What a DUF3775 domain surface asks of a small helical binder

The surface covered here is a stretch of loop together with the helices beside it, and it mixes acidic, basic and aromatic side chains. It belongs to a DUF3775 domain-containing protein from Legionellaceae, and the sequence shown may be only one domain of that protein. The binder is a minibinder of 88 residues.

Target sequence: MLNIEPHKIRDILNQIKCFQEKEDEYPKLTCEKDSLYVLSDPWYQSVLNKINTLPPDQQATLVALLYLGHGDFKKSEWTEAFAIAHDQLTNHIGQYLLSQPKVINYIENGLKILGFTN

Starting binder sequence: MASAEEFLKKWLKKNVKEFLEYSDEEKKAATKKLRKEFAKELNKGEKYDEKEVKRLFRKVLRRLGAEFTASGDEELVEMIELILKFDD

Folding the sequences together gives this model.
Amino acid sequence: MLNIEPHKIRDILNQIKCFQEKEDEYPKLTCEKDSLYVLSDPWYQSVLNKINTLPPDQQATLVALLYLGHGDFKKSEWTEAFAIAHDQLTNHIGQYLLSQPKVINYIENGLKILGFTN
Amino acid sequence: MASAEEFLKKWLKKNVKEFLEYSDEEKKAATKKLRKEFAKELNKGEKYDEKEVKRLFRKVLRRLGAEFTASGDEELVEMIELILKFDD
Repeated sequence: MLNIEPHKIRDILNQIKCFQEKEDEYPKLTCEKDSLYVLSDPWYQSVLNKINTLPPDQQATLVALLYLGHGDFKKSEWTEAFAIAHDQLTNHIGQYLLSQPKVINYIENGLKILGFTN
Repeated sequence: MASAEEFLKKWLKKNVKEFLEYSDEEKKAATKKLRKEFAKELNKGEKYDEKEVKRLFRKVLRRLGAEFTASGDEELVEMIELILKFDD
């Protein structure tokens, strides 16, 4: 049983997807010179705020799902992945997750590995 | 396994300043070389296939990242995230 419902995770992933689709319209916005525009984007700020206001245990779950879905840990190592993710939490987990181009694919794969397909 | 983790930790501490100043191409090359050296250390004991070497390399880096986060070693945390990015 996850400490955050899978549908809440998917809502966050859908918001990330919308941001990534907007960013692809303006690929120059992903360079160093364009960081100020990204920081002022209301969609980006909304997704950041949603992630960063999750309880720390739920933030660690998202990060551990990313680790698992990338293949860094086996399914049997979930508790270790969660502990490592929790120990690495900062005030910037939203920024970390949004900086990962394949974050949606990795977290969805992590859910599948744990048996949560919808 | 402990010796491969200790090798990686020592390498990261020794090379962090130079690595962060490398170009992206140099960072990518250094990352590939580092995984090969990690594989050599790892395989001194039990033999691992290439897929397990990559998994263990990334797992150990994640563990070290948490350790360096706890000790406030921000440059080492940044280095680890770059290595994981370029190993992807």

No binding has been measured: the complexes are computer models, and each outcome is a computed estimate based on them. In the starting model, the binder's third helix does most of the work. Its R55, R58, K59, R62 and R63 face the target's acidic D72, E77 and E80, while E52 pairs with the target's K74. R62 also lies against the aromatic Y67 and F73, A66 and T69 rest on Q88, and the binder's last residue, D88, reaches H70 and Y106. Each variant below is compared with the template, meaning the best design so far, and replaces it only if it is predicted to bind better.

Would the E81L variant hurt the binder's grip on the target?
Result: No, binding is predicted to hold steady, and the template stays as it is. Residue 81 is on the binder's fourth helix, at the edge of the interface. E81 makes only slight contact with the target's Q88 and Y96, and L81 keeps just the touch on Q88. The salt bridge from the binder's E52 to K74 also disappears, without a visible cost. Probably this edge carries little of the binding.

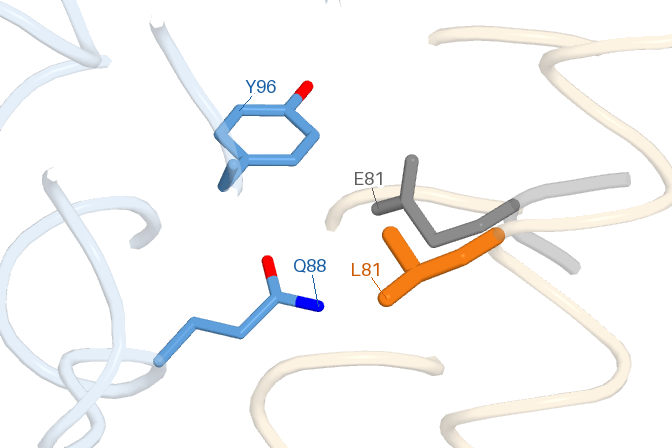
Close-up of E81L, with the old side chain in gray, the new one in orange, and target residues Q88 and Y96 in blue. Here and below, any dashes link polar atoms that lie close in one sampled model; some don't hold up in repeat predictions, and the text doesn't count them.

Would a variant with R55L, K59Y and T69N outcompete the template for the target?
Result: No, plausibly it would lose, and by a wide margin, so the template is kept. All three positions are on helix 3. R55 forms a salt bridge with E77 and lies against D72 and K74, K59 pairs with E77 and E80 beside F73, and T69 rests on Q88. The model finds no reliable placement for the variant, so its new contacts cannot be read. Losing two positive charges opposite acidic residues may be the reason, but the three substitutions are not separated.

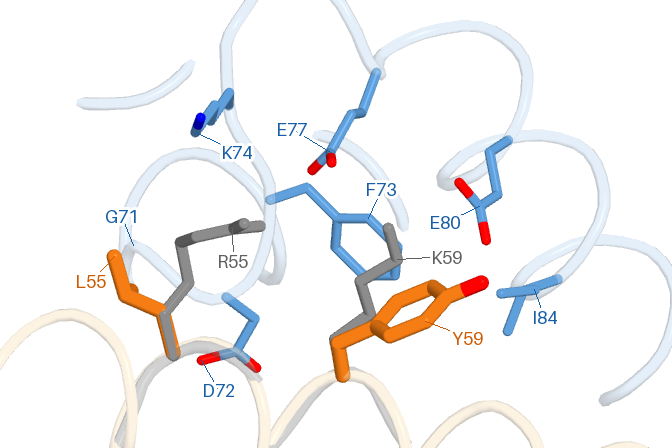
Close-up of K59Y and R55L, laid onto the earlier design's pose, with target residues G71, D72, F73, K74, E77, E80 and I84.

Choose one label for R62H: beneficial, detrimental, or neutral.
Result: Beneficial, by prediction, and H62 joins the template. Position 62 is in the middle of the helix 3 interface. R62 lies against Y67 and F73, with a salt bridge to D72 and a hydrogen bond to Y96. H62 gives up the Y96 bond and the full salt bridge, but stays against Y67 and F73 and hydrogen-bonds to D72. A smaller, aromatic side chain that is still polar probably suits this mixed spot better.

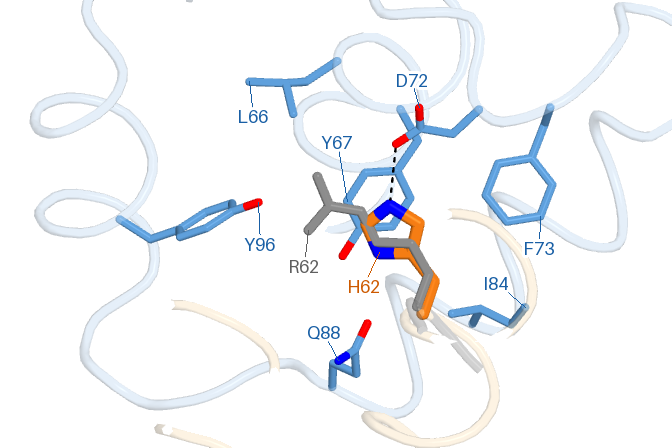
Close-up of R62H, with target residues L66, Y67, D72, F73, I84, Q88 and Y96.

Does combining R55N, R58N and H62I compromise recognition of the target?
Result: Yes, recognition is predicted to be severely compromised, and the template does not change. In the template, R55 pairs with E77, R58 with D72 while resting on H70, and H62 hydrogen-bonds to D72 between the aromatics. The variant has no dependable modelled pose. Asparagine carries no charge and isoleucine cannot hydrogen-bond through its side chain, so the acidic loop probably loses its partners. Which substitution matters most is unknown.

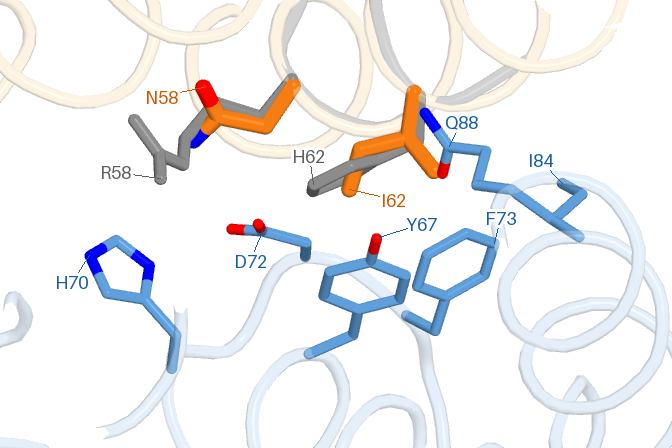
Close-up of H62I and R58N, laid onto the earlier design's pose, with target residues Y67, H70, D72, F73, I84 and Q88.

What is the expected binding outcome of T69A?
Result: Probably unchanged binding, so T69 remains in the template. This residue is toward the end of helix 3, where the threonine only grazes the target's D87 and Q88. Alanine is shorter and makes no lasting contact. The likely reading is that so light a touch contributes little.

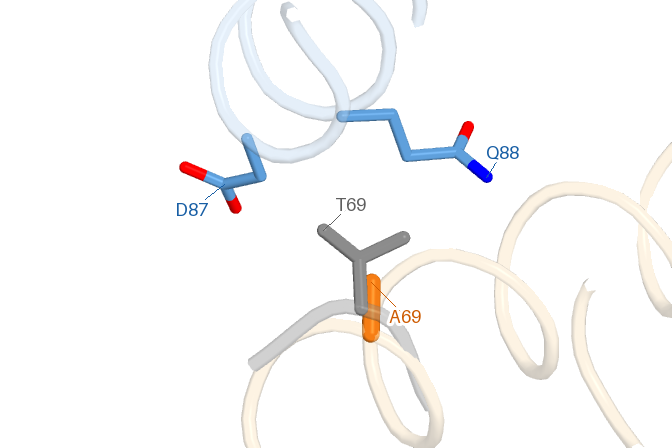
Close-up of T69A, with target residues D87 and Q88.

Would the S71A variant hurt the binder's grip on the target?
Result: No, binding should hold steady according to the model, and the template is retained. Residue 71 is also near the end of helix 3, but neither the serine nor the alanine has a lasting contact with the target. With nothing gained or lost at the interface, a level result is unsurprising.

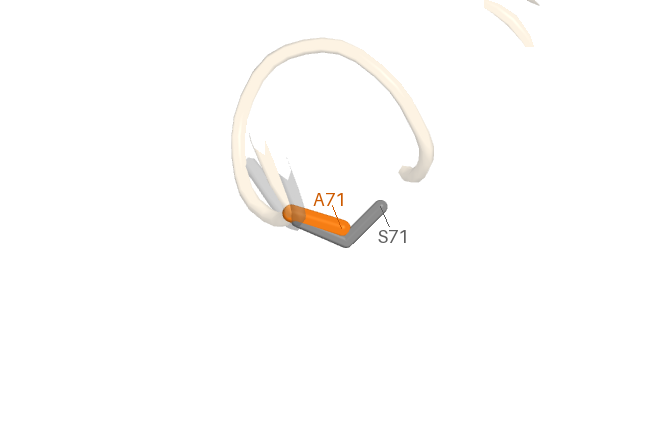
Close-up of S71A, where no target residue is close enough to be drawn.

Would the G65A variant outcompete the template for the target?
Result: Plausibly not; the two look evenly matched, and G65 stays. Residue 65 is on helix 3, where glycine brushes the target's Q88. Alanine does much the same, adding only a methyl group. The neighboring A66 loses its own contact with Q88, yet the prediction does not move, so these light contacts probably matter little.

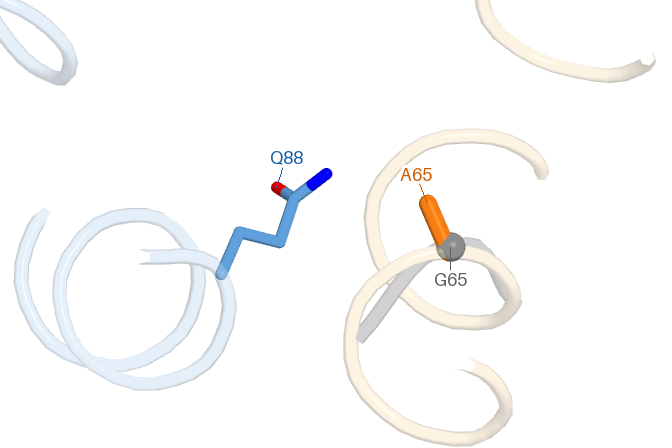
Close-up of G65A, with target residue Q88.

Choose one label for K9R, A70K and E81R taken together: beneficial, detrimental, or neutral.
Result: Beneficial, by prediction, and all three substitutions enter the template. Only position 70, near the end of helix 3, shows a new contact: A70 reaches nothing, whereas K70 lies along the target's D87 and forms a salt bridge with it. R9 on helix 1 and R81 on helix 4 have no steady contact, and K59 loses its salt bridge with E80. The new charge pair is a plausible source of the gain, though no variant tests it alone.

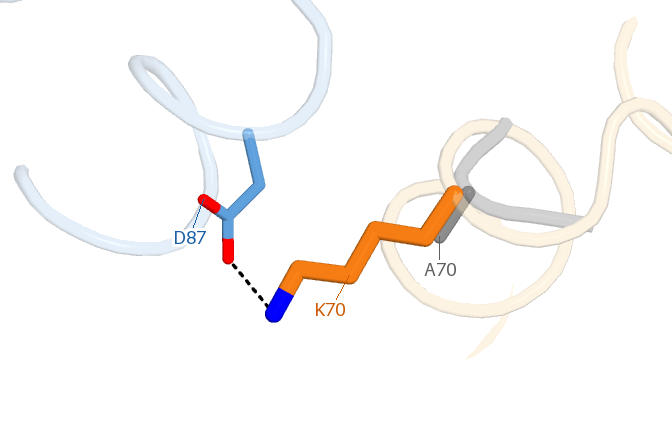
Close-up of A70K, with target residue D87.

Does Y22M compromise recognition of the target?
Result: No, recognition is predicted to be unaffected, and the template keeps Y22. This residue is in a loop of the binder away from the interface. Neither tyrosine nor methionine meets the target steadily, so exchanging an aromatic side chain for a flexible one probably has nothing to act on there.

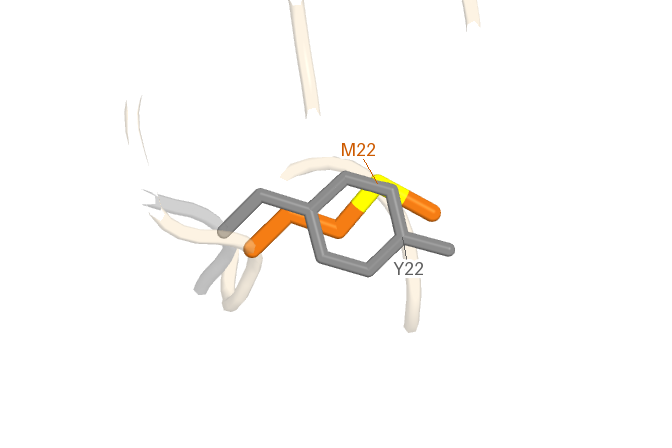
Close-up of Y22M, where no target residue is close enough to be drawn.

What is the expected binding outcome of E74S?
Result: Probably unchanged binding, with E74 kept in the template. Position 74 is on helix 4, and neither side chain has a steady partner on the target. Removing a negative charge here makes no predicted difference, probably because the charge is not part of the interface.

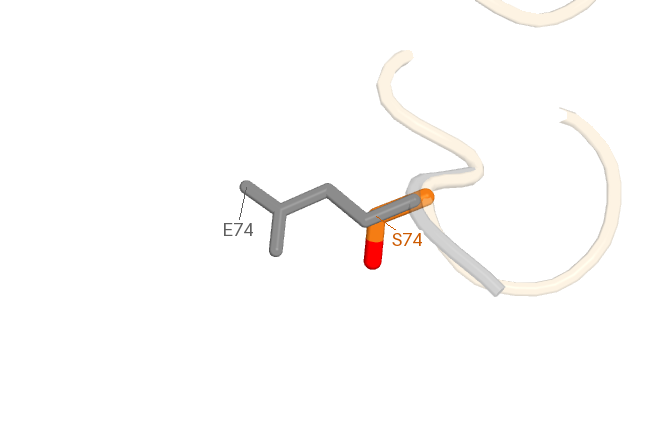
Close-up of E74S, where no target residue is close enough to be drawn.

Would a variant with E52W, R55H and D88Y hurt the binder's grip on the target?
Result: Yes, it is predicted to weaken binding greatly, and the template stands. E52, on helix 3, now has only a slight contact with K74. R55 holds its salt bridge with E77, and D88, in the final loop, hydrogen-bonds to H70 and Y106. The variant's modelled position is too uncertain to show what replaces these contacts. Swapping charged groups for bulky aromatics at two sites, and weakening the charge at a third, may be too much at once; the shares cannot be divided.

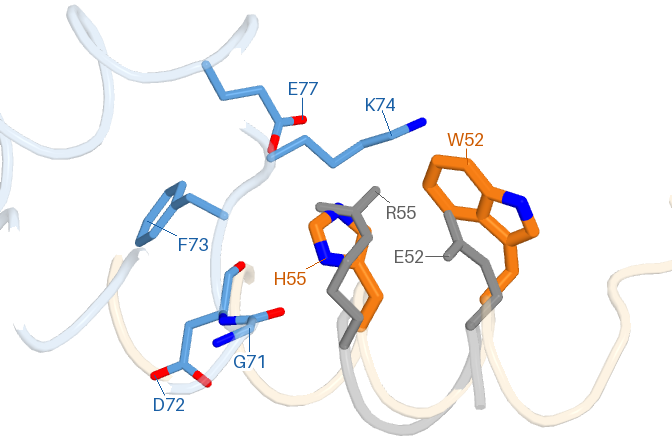
Close-up of R55H and E52W, with target residues G71, D72, F73, K74 and E77.

Would a variant with F7L, E67Q and S71A outcompete the template for the target?
Result: Plausibly not; they look evenly matched in the prediction, and the template carries on. F7 is on helix 1, and E67 and S71 are on helix 3. None of the three has a lasting contact with the target before or after substitution. All seem to lie outside the working surface, which would explain the tie.

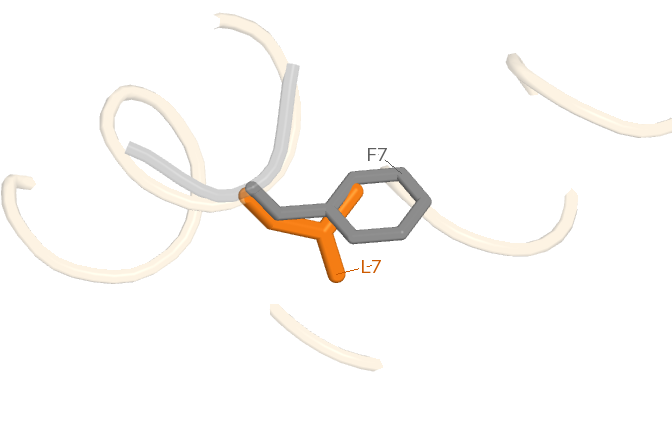
Close-up of F7L, where no target residue is close enough to be drawn.

Choose one label for G65A, now made on the updated template: beneficial, detrimental, or neutral.
Result: Neutral, by prediction, so the glycine remains. As on the earlier template, both glycine and alanine make only a faint contact with the target's Q88. This time no other contact is lost. The extra methyl group is probably tolerated here without being useful.

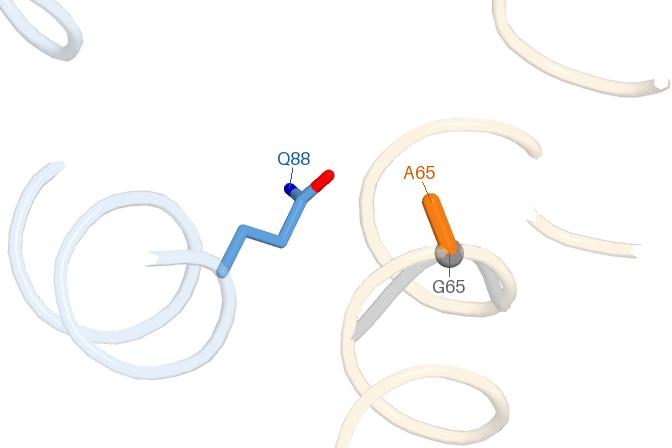
Close-up of G65A on the updated template, with target residue Q88.

Does combining G65A, K85F and D87S compromise recognition of the target?
Result: No, recognition is predicted to be unaffected, and the template is not replaced. A65 again just meets the target's Q88, while binder positions 85 and 87, on helix 4, have no steady contact in either form. Elsewhere, R55 gains a hydrogen bond to the backbone of D72, K59 regains its salt bridge with E80, and R81 settles against Y96. The contacts do not explain why these additions bring no predicted benefit.

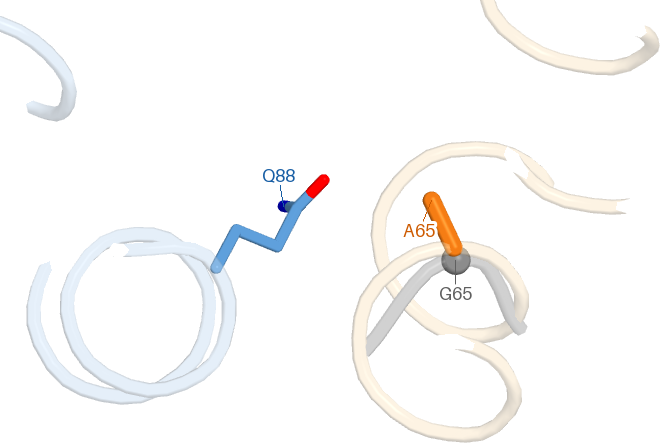
Close-up of G65A from the variant that also carries K85F and D87S, with target residue Q88.

What is the expected binding outcome of R55H, K59E and K70H together?
Result: Probably much diminished binding, and the template is unchanged. R55 and K59 both form salt bridges with E77, and K70 forms one with D87. No trustworthy pose emerges for the variant. E59 would place a negative charge in an acidic neighborhood, and histidine is usually a weaker positive partner than arginine or lysine. Charge is therefore a likely cause, shared among the three in unknown proportions.

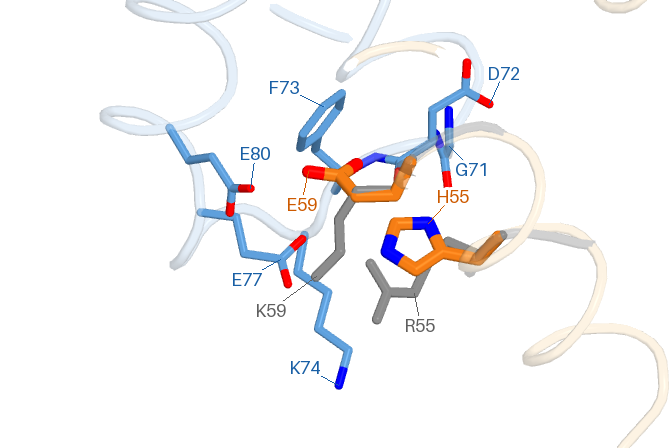
Close-up of K59E and R55H, laid onto the earlier design's pose, with target residues G71, D72, F73, K74, E77 and E80.

Would the R55I variant hurt the binder's grip on the target?
Result: Yes, it is predicted to weaken binding, and R55 stays in the template. Here the position is tested alone. R55 touches D72 and K74 and pairs with E77, outweighing the nearby positive charge of K74. I55 has no steady contact, and the binder moves in the model. R58 gains a hydrogen bond to H70, the backbone of G65 one to Q88, and T69 a contact with D87, but R63 loses its salt bridge with E80 and A66 leaves I84 and Q88. An uncharged side chain probably cannot replace the pairing with E77.

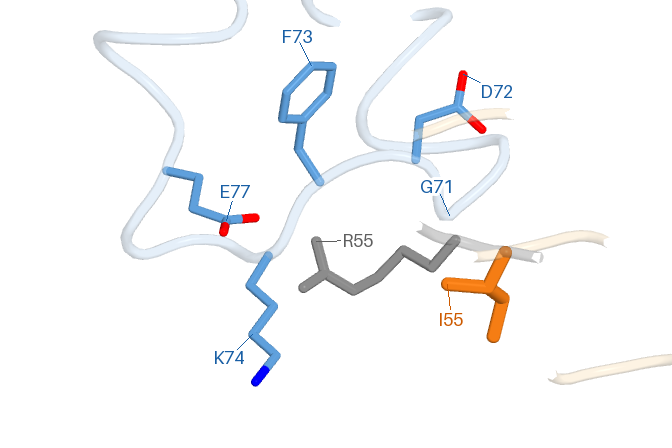
Close-up of R55I, with target residues G71, D72, F73, K74 and E77.

Would a variant with E52K, K70E and D88S outcompete the template for the target?
Result: No, plausibly it would lose badly, and the template holds. E52 lightly touches K74, K70 pairs with D87, and D88 hydrogen-bonds to H70 and Y106. The variant gives no pose firm enough to interpret. K52 would put like charge near K74, and E70 would do the same near D87, so repulsion is a reasonable suspicion, though the substitutions are not tested separately.

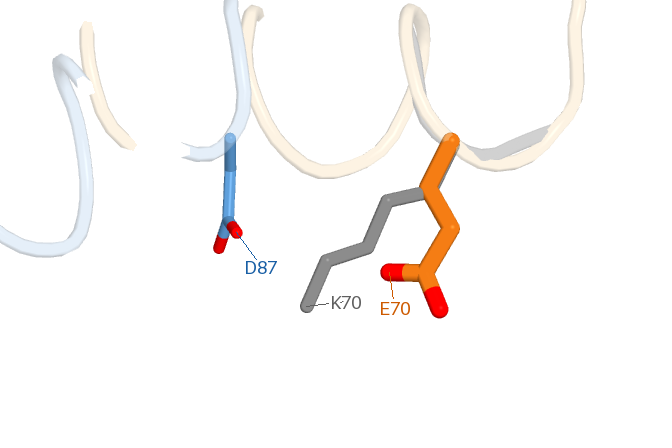
Close-up of K70E, laid onto the earlier design's pose, with target residue D87.

The best design overall is therefore the template carrying R62H, K9R, A70K and E81R, and it is predicted to bind far better than the starting design.

Final binder sequence: MASAEEFLRKWLKKNVKEFLEYSDEEKKAATKKLRKEFAKELNKGEKYDEKEVKRLFRKVLHRLGAEFTKSGDEELVEMIRLILKFDD

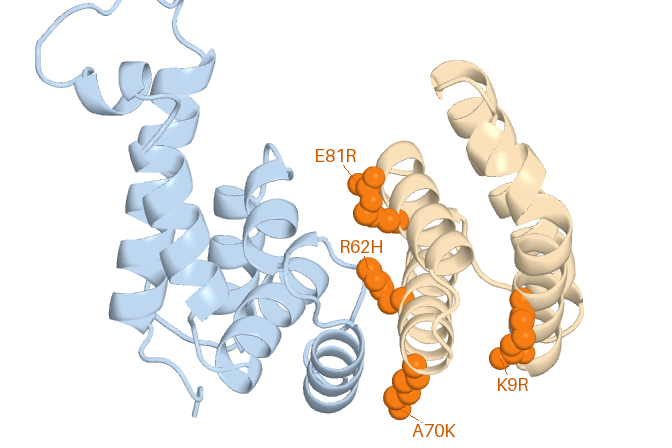
The whole final complex, with the target in pale blue, the binder in pale orange, and the side chains that differ from the start as orange spheres.

What does this target want from a binder? The predictions favor a helix that sets positive charge against its acidic residues. Position 55 has the clearest case: arginine pairs with E77, isoleucine alone weakens predicted binding, and leucine, asparagine and histidine appear only in combinations that fail. R58 facing D72, K59 facing E77 and K70 facing D87 fit the same pattern, but the evidence for each comes from grouped substitutions. R63 facing E80 looks similar and was never substituted.

Position 62 favors a compact, aromatic, polar side chain: histidine improves on arginine between Y67, F73 and D72, while isoleucine appears only in a failing group. At position 88, aspartate near H70 and Y106 seems worth keeping, since tyrosine and serine both occur in failing groups. A66 offers a small surface to I84 and Q88, and is itself untested.

The predictions advise against negative charge near E77 or D87, and against replacing several contact residues at once. Positions 65 and 71 tolerate alanine, as does 69, although asparagine at 69 was part of a failing group. Substitutions away from the interface, such as those at 22 and 74, change little, so effort is better spent on the charged face of helix 3.